The binder covers a mostly helical surface of the ethanolamine ammonia-lyase small subunit, where leucines and other nonpolar side chains lie among several arginines. It is a minibinder of 63 residues. All structures and binding effects described here are computed, and however reasonable they look, none has been measured.

Target sequence: MTAPDDRRAEAPRAPSTGGLNPARGEADDRRAEAPRAPSTGGLNPARGDSPTLWHDLRRFTEARVGLGRAGNAVPTAAHLDFQEAHAAARDAVWSALDVEALRAELGPVPVLRSEVEDRRSYLLRPDLGRRLRAADRAGLPRTGGTVIVVADGLCASGVQRQAVPLIRALSAEPPVAPEARWHIVIVEQGRVAIGDEVGEAMGAEAVVVLIGERPGLSAQDSMGAYLTWAPRRGRTDAERNCISNIRPGGLSAAEAAAKIRWLLRGAKAIGATGVRLKDDMTSTGLALP

Starting binder: MTEKEAMAIIAKFLSENGSESIPYEEFQKDEKKQKKVEELRNKSKDKDEFEEFLAIFMAFKVR

Here is the predicted structure of the unmutated complex.
């Protein structure tokens, strides 16, 4: 309606103290490699009022422009750290799922594709990453139950590493009803909302999208889980519950599985996910009355 | 135009709208941002490099 709503976009940034938080050293908790290249852009929580990665990059870029004398000065260590952080962010967003490795663990699950043609299009066209290719949609069976979607997201390494442990923890029990089953599909180049189309096509009661989280967090290997009850095209993010930071140094696979089961039971009880479903699992094993 | 300069231009323009990510549909409808993106694209000497920076920006700022 009014052209300039940009005034509200100028709300003060909520600058974290540097945005860099080595204490989140997810790499340290994993002990797999002594140094994960900690991003000097720091953690950038994907939601809420935390600083974005772009705020951190702008700060670094302005400092480098201010230091960018035309001349023969050799870059400082801070300049080199900035270049490394930028390179790591680029590598993370260009990564892709290793589908064959996933299927070696999960069996011959279906592999589906979004409407995007390549990774650049995935990044530039979120709307196409939400849409399932018509041929893949048409081939899906109507299974019912709860469908787990494994999707690249914005950083495939997180879901590549965390999806199988979580699926195994979930599969130890049926999803909600004792006769209901889990069904697993892989979606290449998918965004969260693609789970609505997959779930609708399969007649699912619920969909759980396992997806790589936005890079810029201290760990590039974390996963998010998005739960949608009664999935259908047109569901919004307000209709989902999200579990984030799934990784060894964050929320463990066992903890995430317990939370997913708790949320699915609540979603069945009220017929919805999202803002109507409180994520209030404060006692393991305690059911609401 | 260097990689640093492209980053600075894109980051400066788009950070003027706050620190939070914005929905893609709002980004598409924002004529001011879209016009600025086109201006930056037209000024870029390396169009492929510009598109890669834009894609990275979209990955972090637009949902």
């Amino acid at each position: 309606m009014t052209a300039p709503d940009d005034r509200r976009a100028e709300a003060p940034r909520a600058p974290s103290t540097g945005g860099l938080n080595p204490a989140r050293g997810e790499a340290d908790d994993r002990r797999a490699e002594a140094p994960r290249a900690p991003s000097t852009g720091g953690l950038n929580p994907a939601r809420g009022d935390s600083p974005t990665l772009w705020h951190d990059l702008r700060r670094f870029t302005e400092a480098r422009v201010g230091l960018g004398r035309a001349g023969n000065a050799v870059p400082t260590a801070a300049h080199l750290d900035f270049q490394e952080a930028h390179a790591a962010a680029r590598d993370a967003v260009w990564s892709a799922l290793d589908v064959e490795a996933l299927r070696a663990e999960l069996g011959p699950v279906p592999v589906l594709r979004s409407e995007v043609e390549d990774r650049r299009s995935y990044l530039l066209r979120p709307d196409l990453g939400r849409r399932l290719r018509a041929a893949d949609r048409a081939g899906l069976p109507r299974t019912g139950g709860t469908v787990i979607v494994v999707a690249d997201g914005l950083c495939a390494s997180g879901v590549q590493r965390q999806a199988v442990p979580l699926i195994r923890a979930l599969s130890a029990e049926p999803p909600v009803a004792p006769e209901a089953r889990w069904h697993i599909v892989i979606v290449e180049q998918g965004r969260v909302a693609i789970g609505d189309e997959v779930g609708e096509a399969m007649g699912a009661e619920a969909v759980v999208v396992l997806i790589g989280e936005r890079p810029g967090l201290s760990a590039q290997d974390s996963m998010g889980a998005y739960l949608t009850w009664a999935p259908r095209r047109g569901r919004t993010d307000a209709e989902r519950n999200c579990i984030s930071n799934i990784r060894p140094g964050g929320l463990s696979a066992a903890e995430a599985a317990a939370k997913i089961r708790w949320l699915l039971r609540g979603a069945k009880a009220i017929g919805a996910t999202g803002v109507r479903l409180k994520d209030d699992m404060t006692s393991t094993g305690l059911a609401l009355p | 135009m260097t990689e640093k300069e492209a980053m600075a231009i894109i980051a400066k323009f788009l950070s003027e709208n706050g620190s939070e990510s914005i929905p893609y549909e709002e980004f598409q409808k924002d004529e001011k941002k879209q016009k600025k993106v086109e201006e930056l694209r037209n000024k870029s000497k390396d169009k492929d490099e510009f598109e890669e920076f834009l894609a990275i920006f979209m990955a972090f700022k637009v949902r």

At the start, the binder's fourth helix supplies most of the interface. Its Leu54, Ala55 and Met58 gather around target Leu124, while its Ala59 and Phe60 lie against target Val93. Binder Glu3 and Glu52 form salt bridges with target Arg90, and binder Glu25 and Asp48 pair with target Arg130 and Arg120, respectively. Each mutant is built on and compared with the baseline, meaning the best design so far, and all swaps are in the binder.

The first mutant, M58I with K61R, is expected to hurt binding. In the fourth helix, Ile58 rests on target Leu124 just as the methionine does, and neither lysine nor arginine at binder position 61 holds a lasting contact. The binder adopts a different pose, but these local contacts do not explain the loss.

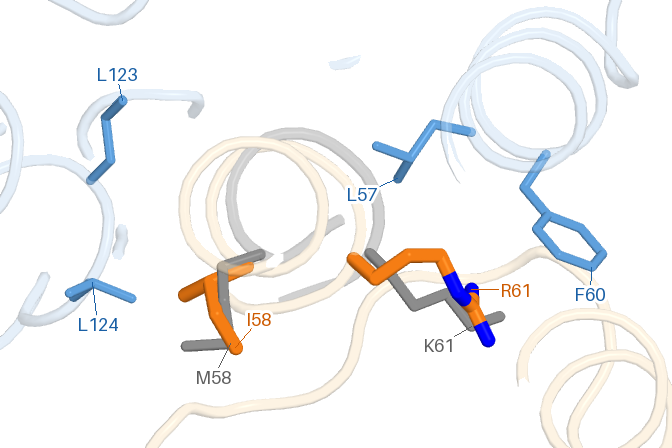
M58I and K61R near target Leu57, Phe60, Leu123 and Leu124, with the old binder overlaid on the new pose, old side chains in gray, new ones in orange and target residues in blue. Each close-up shows one of several predicted models, with close polar atoms joined by dashes; the description keeps to bonds found in a majority of the models.

Combining S19I with R41I is expected to hurt badly. Binder Ser19, in a loop, and Arg41, in the third helix, have no stable partners on the target, yet the mutant cannot be placed with confidence. Two new greasy side chains at polar positions may disturb the binder's own structure.

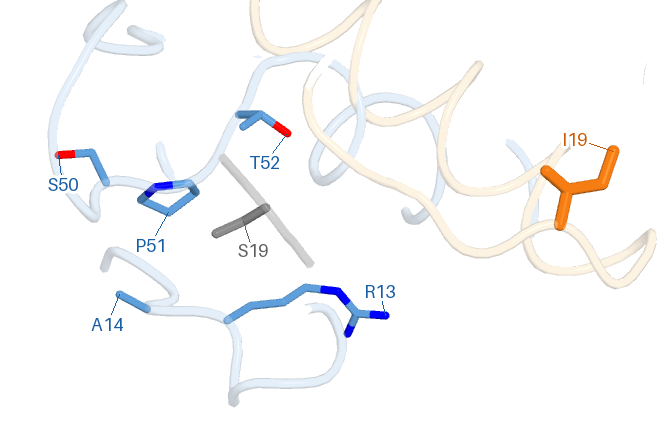
S19I on the earlier pose, near target Arg13, Ser50, Pro51 and Thr52.

The swaps K32N and L54A are expected to hurt. Binder position 32, in the third helix, makes no regular contact before or after. In the fourth helix, shortening Leu54 to alanine removes its packing against target Leu124, and the pose changes. The lost contact between leucines is the likelier cause, though neither swap is tested alone.

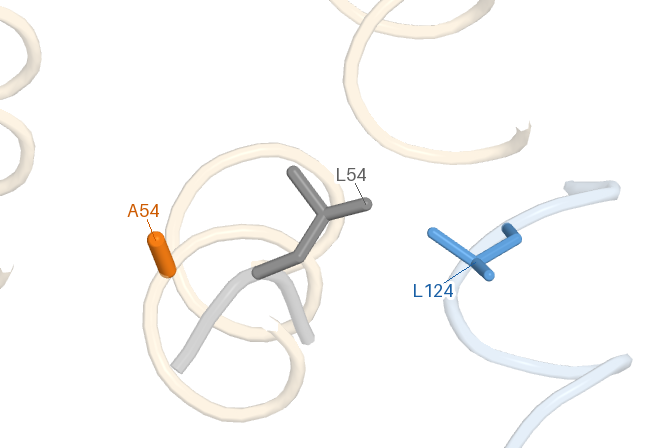
L54A beside target Leu124.

A8E together with D30E is expected to do serious harm. Neither Ala8 in the binder's first helix nor Asp30 in one of its loops engages the target steadily, and the mutant has no reliable pose. Replacing a methyl group with a long, charged side chain is the bigger chemical change, but the contacts offer no explanation.

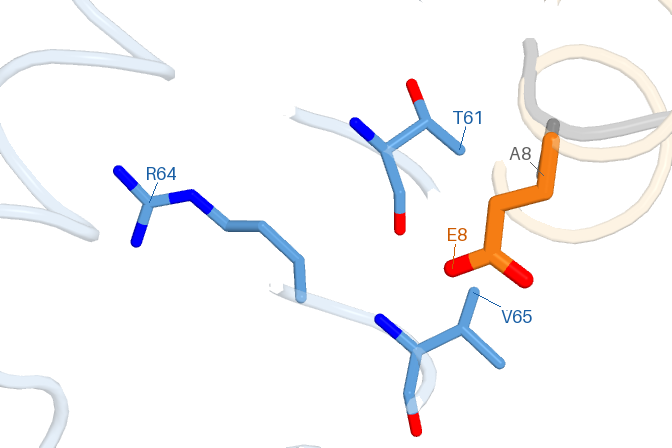
A8E on the earlier pose, with target Thr61, Arg64 and Val65.

For A11L with A59D, the expectation is that binding is hurt severely. Binder Ala11, in the first helix, has no consistent contact, whereas Ala59 sits against target Val93 and makes a backbone hydrogen bond with target Arg214. No trustworthy pose emerges after the swaps. Burying a carboxylate beside a valine would plausibly be costly, although the added bulk at position 11 may also matter.

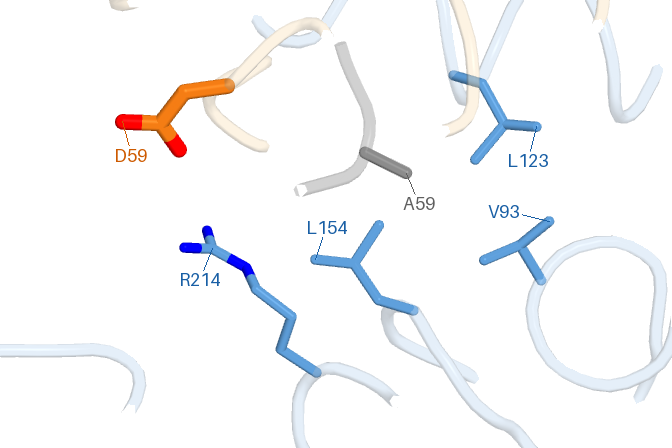
A59D on the earlier pose, among target Val93, Leu123, Leu154 and Arg214.

Two charge reversals, E20K and E26K, are expected to leave binding about the same. Binder Glu20, in a loop, and Glu26, in the second helix, lack steady contacts. The mutant takes a different pose, in which Lys20 just grazes target Arg30 and Lys26 finds no partner. Charge seems to matter little at these positions, and the starting design remains the baseline.

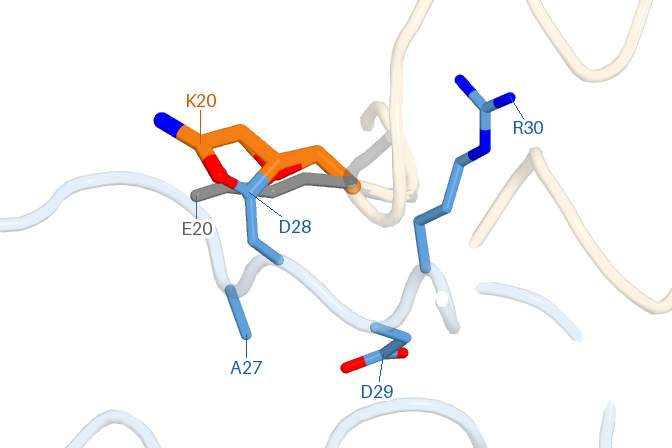
E20K near target Asp28, Asp29 and Arg30, with the old binder overlaid on the new pose.

Pairing F60L with R63N is expected to make little difference. Binder Phe60 packs against target Ala89, Val93, Arg214 and Pro215, while the smaller leucine only brushes the last two. At the binder's C-terminus, Asn63 keeps the backbone hydrogen bond with target Arg130 and adds a hydrogen bond to target Arg214. The pose also shifts, bringing binder Met7 onto target Phe82. Gains and losses may cancel, and neither swap is carried forward.

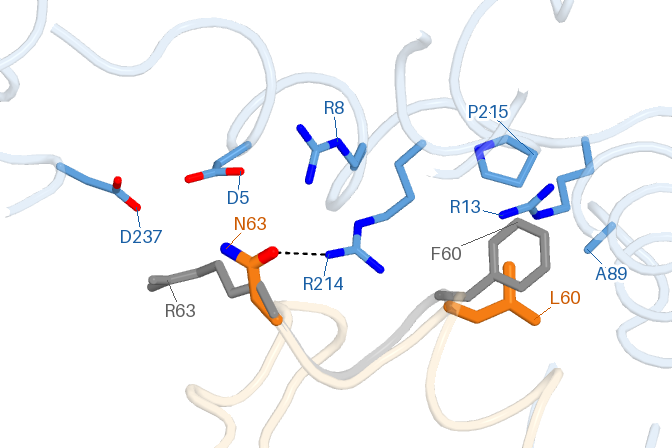
R63N and F60L near target Ala89, Arg214, Pro215 and Asp237, with the old binder overlaid on the new pose.

The mutant carrying K33Y and F60W is expected to hurt binding. Binder position 33, in the third helix, has no settled contact with either side chain. In a changed pose, Trp60 still packs against target Ala89 and Pro215 but lacks the phenylalanine's contacts with target Val93 and Arg214, including the backbone hydrogen bond. The larger indole may be too bulky to sit in the same way.

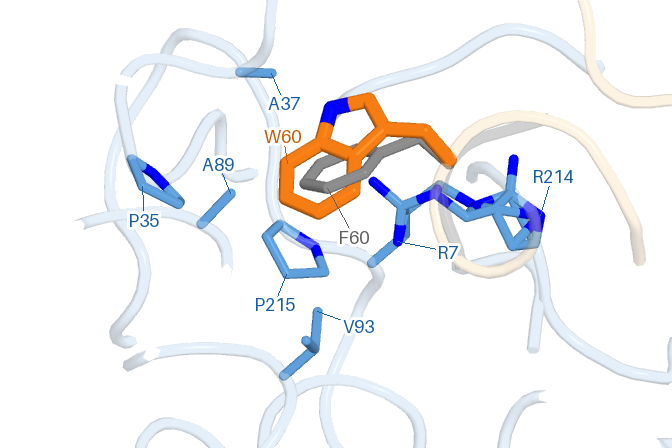
F60W with target Ala89, Val93, Arg214 and Pro215, the old binder overlaid on the new pose.

I10L with R63H is expected to help. Neither isoleucine nor leucine at position 10, in the binder's first helix, touches the target steadily, and His63 makes the same backbone hydrogen bond with target Arg130 as the arginine it replaces. The pose shifts, but these contacts do not account for the gain. Leucine generally suits a helix better than isoleucine, and less positive charge near a target arginine could also be useful. Both swaps enter the baseline.

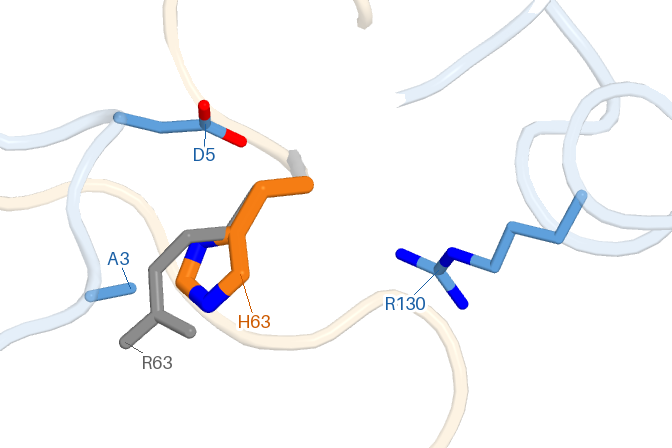
R63H near target Ala3, Asp5 and Arg130, with the old binder overlaid on the new pose.

On this baseline, S21P and A59V are expected to hurt a great deal. Before the swaps, binder Ser21, in a loop, skims target Arg214, and binder Ala59 lightly touches target Val93, Leu123, Leu154 and Arg214. Afterwards there is no dependable pose. Proline could distort the loop, and a branched valine could crowd a site that suits alanine.

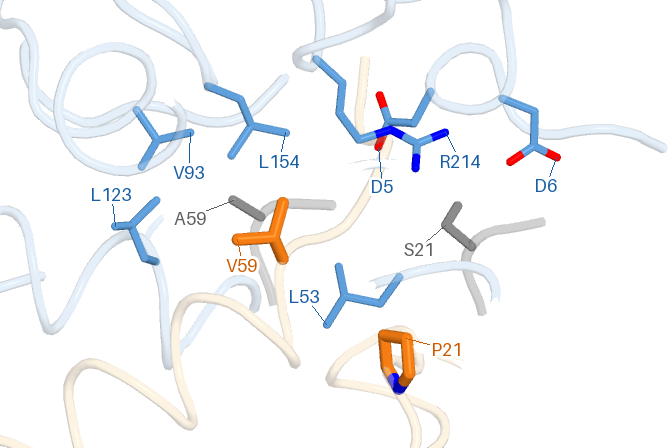
A59V and S21P on the earlier pose, with target Val93, Leu123, Leu154 and Arg214.

When A59V is joined by F60L, the pair is expected to hurt sharply. Val59 packs against target Leu154 and forms a backbone hydrogen bond with target Arg214. However, the baseline's Phe60 contacts target Leu53, Leu57, Ala89, Arg214 and Pro215, and Leu60 retains only a faint touch on Leu57. Binder Ile56 also loses its packing against target Arg90 as the pose shifts. One reading is that the valine wedges the fourth helix out of place.

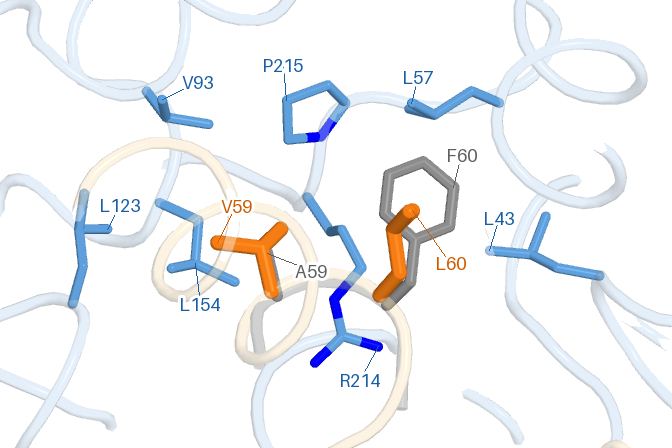
F60L and A59V near target Leu57, Val93, Leu154 and Arg214, with the old binder overlaid on the new pose.

S21P combined with F60L is expected to hurt greatly. The swaps replace the serine that skims target Arg214 and the ring that packs against target Ala89 and Pro215, and the resulting pose is too uncertain to read. Since F60L is tolerated alongside R63N on the starting design, suspicion leans toward the proline. The baseline stays as it is.

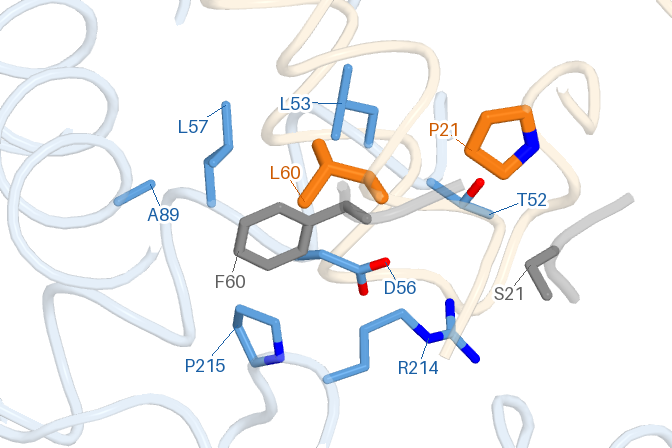
F60L and S21P on the earlier pose, with target Leu53, Leu57, Ala89, Arg214 and Pro215.

In the fourth helix, E49R and E52L are expected to hurt considerably. Binder Glu49 has no regular partner, but Glu52 lies against target Arg90 and Trp94 and forms a salt bridge with that arginine. The mutant yields no credible placement. Leucine cannot keep the salt bridge, and removing two acids while adding an arginine probably suits this basic patch poorly.

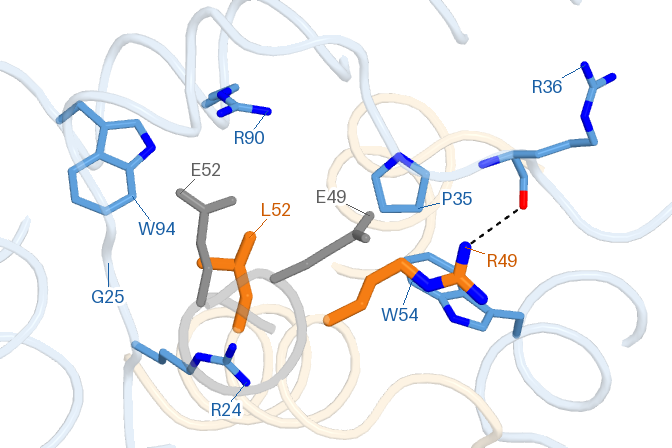
E52L and E49R with target Trp54, Arg90 and Trp94.

Introducing L14Y along with F60L is expected to help. Leu14, in the binder's first helix, makes no sustained contact, whereas Tyr14 packs against target Phe82 and Ala85. The pose is different, with binder Leu60 lying on target Ala85, His86 and Ala89 and giving up the phenylalanine's other contacts. Both new side chains thus meet the same target helix. No other mutant containing F60L improves on its baseline, so the leucine's value appears to depend on its company, and the gain belongs to the pair. Both swaps are kept.

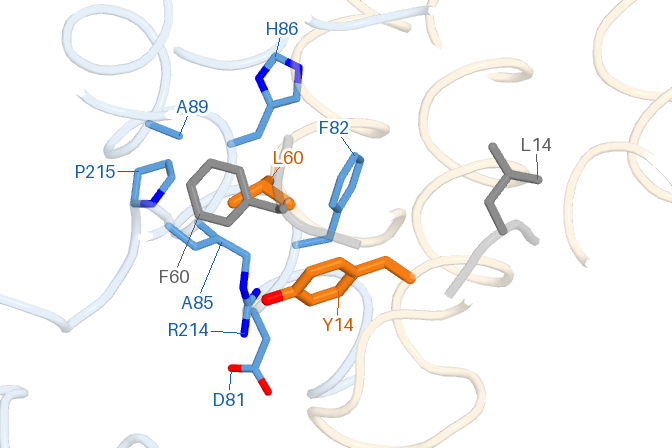
F60L and L14Y near target Phe82, Ala85, His86 and Ala89, with the old binder overlaid on the new pose.

The best design overall carries I10L, L14Y, F60L and R63H. It is predicted to be a far better binder than the starting design, and its interface is modelled with confidence.

Final binder: MTEKEAMAILAKFYSENGSESIPYEEFQKDEKKQKKVEELRNKSKDKDEFEEFLAIFMALKVH

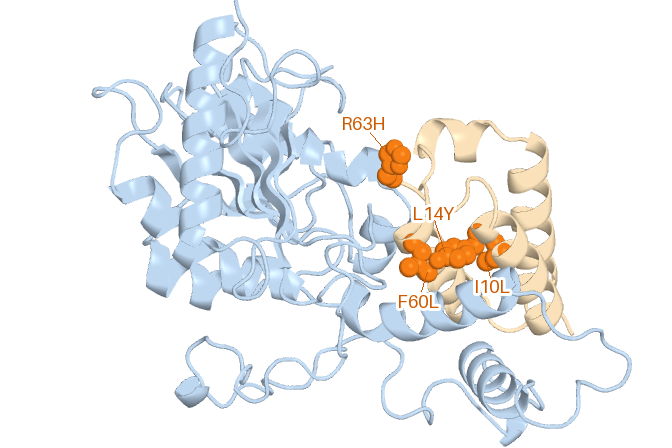
The whole final complex, with the target in pale blue, the binder in pale orange and the side chains that differ from the start as orange spheres.

The predictions favor a binder that covers two nonpolar patches on this target. Around target Phe82, they favor hydrophobic and aromatic side chains, supplied by binder Met7, Leu10, Ala11, Tyr14, Phe53 and Phe57, with binder Ile56 and Leu60 continuing along the same target helix. Around target Leu124, they favor keeping binder Leu54, Ala55 and Met58. Acidic binder residues complete the interface, with Glu25 and Asp48 pairing with target Arg130 and Arg120, and Glu52 resting on target Trp94. Binder Tyr24 adds a hydrogen bond to target Arg125, while binder position 63 keeps its backbone hydrogen bond with every side chain tried.

Within the binder, the predictions prefer a small alanine at 59, and leucine at 60 when it comes with tyrosine at 14. They disfavor designs with aspartate or valine at 59, tryptophan at 60, alanine at 54, proline at 21, or the loss of the acids at 49 and 52, although each of these appears only as part of a pair. Positions without target contacts also call for care, since S19I with R41I and A8E with D30E both bring large predicted losses.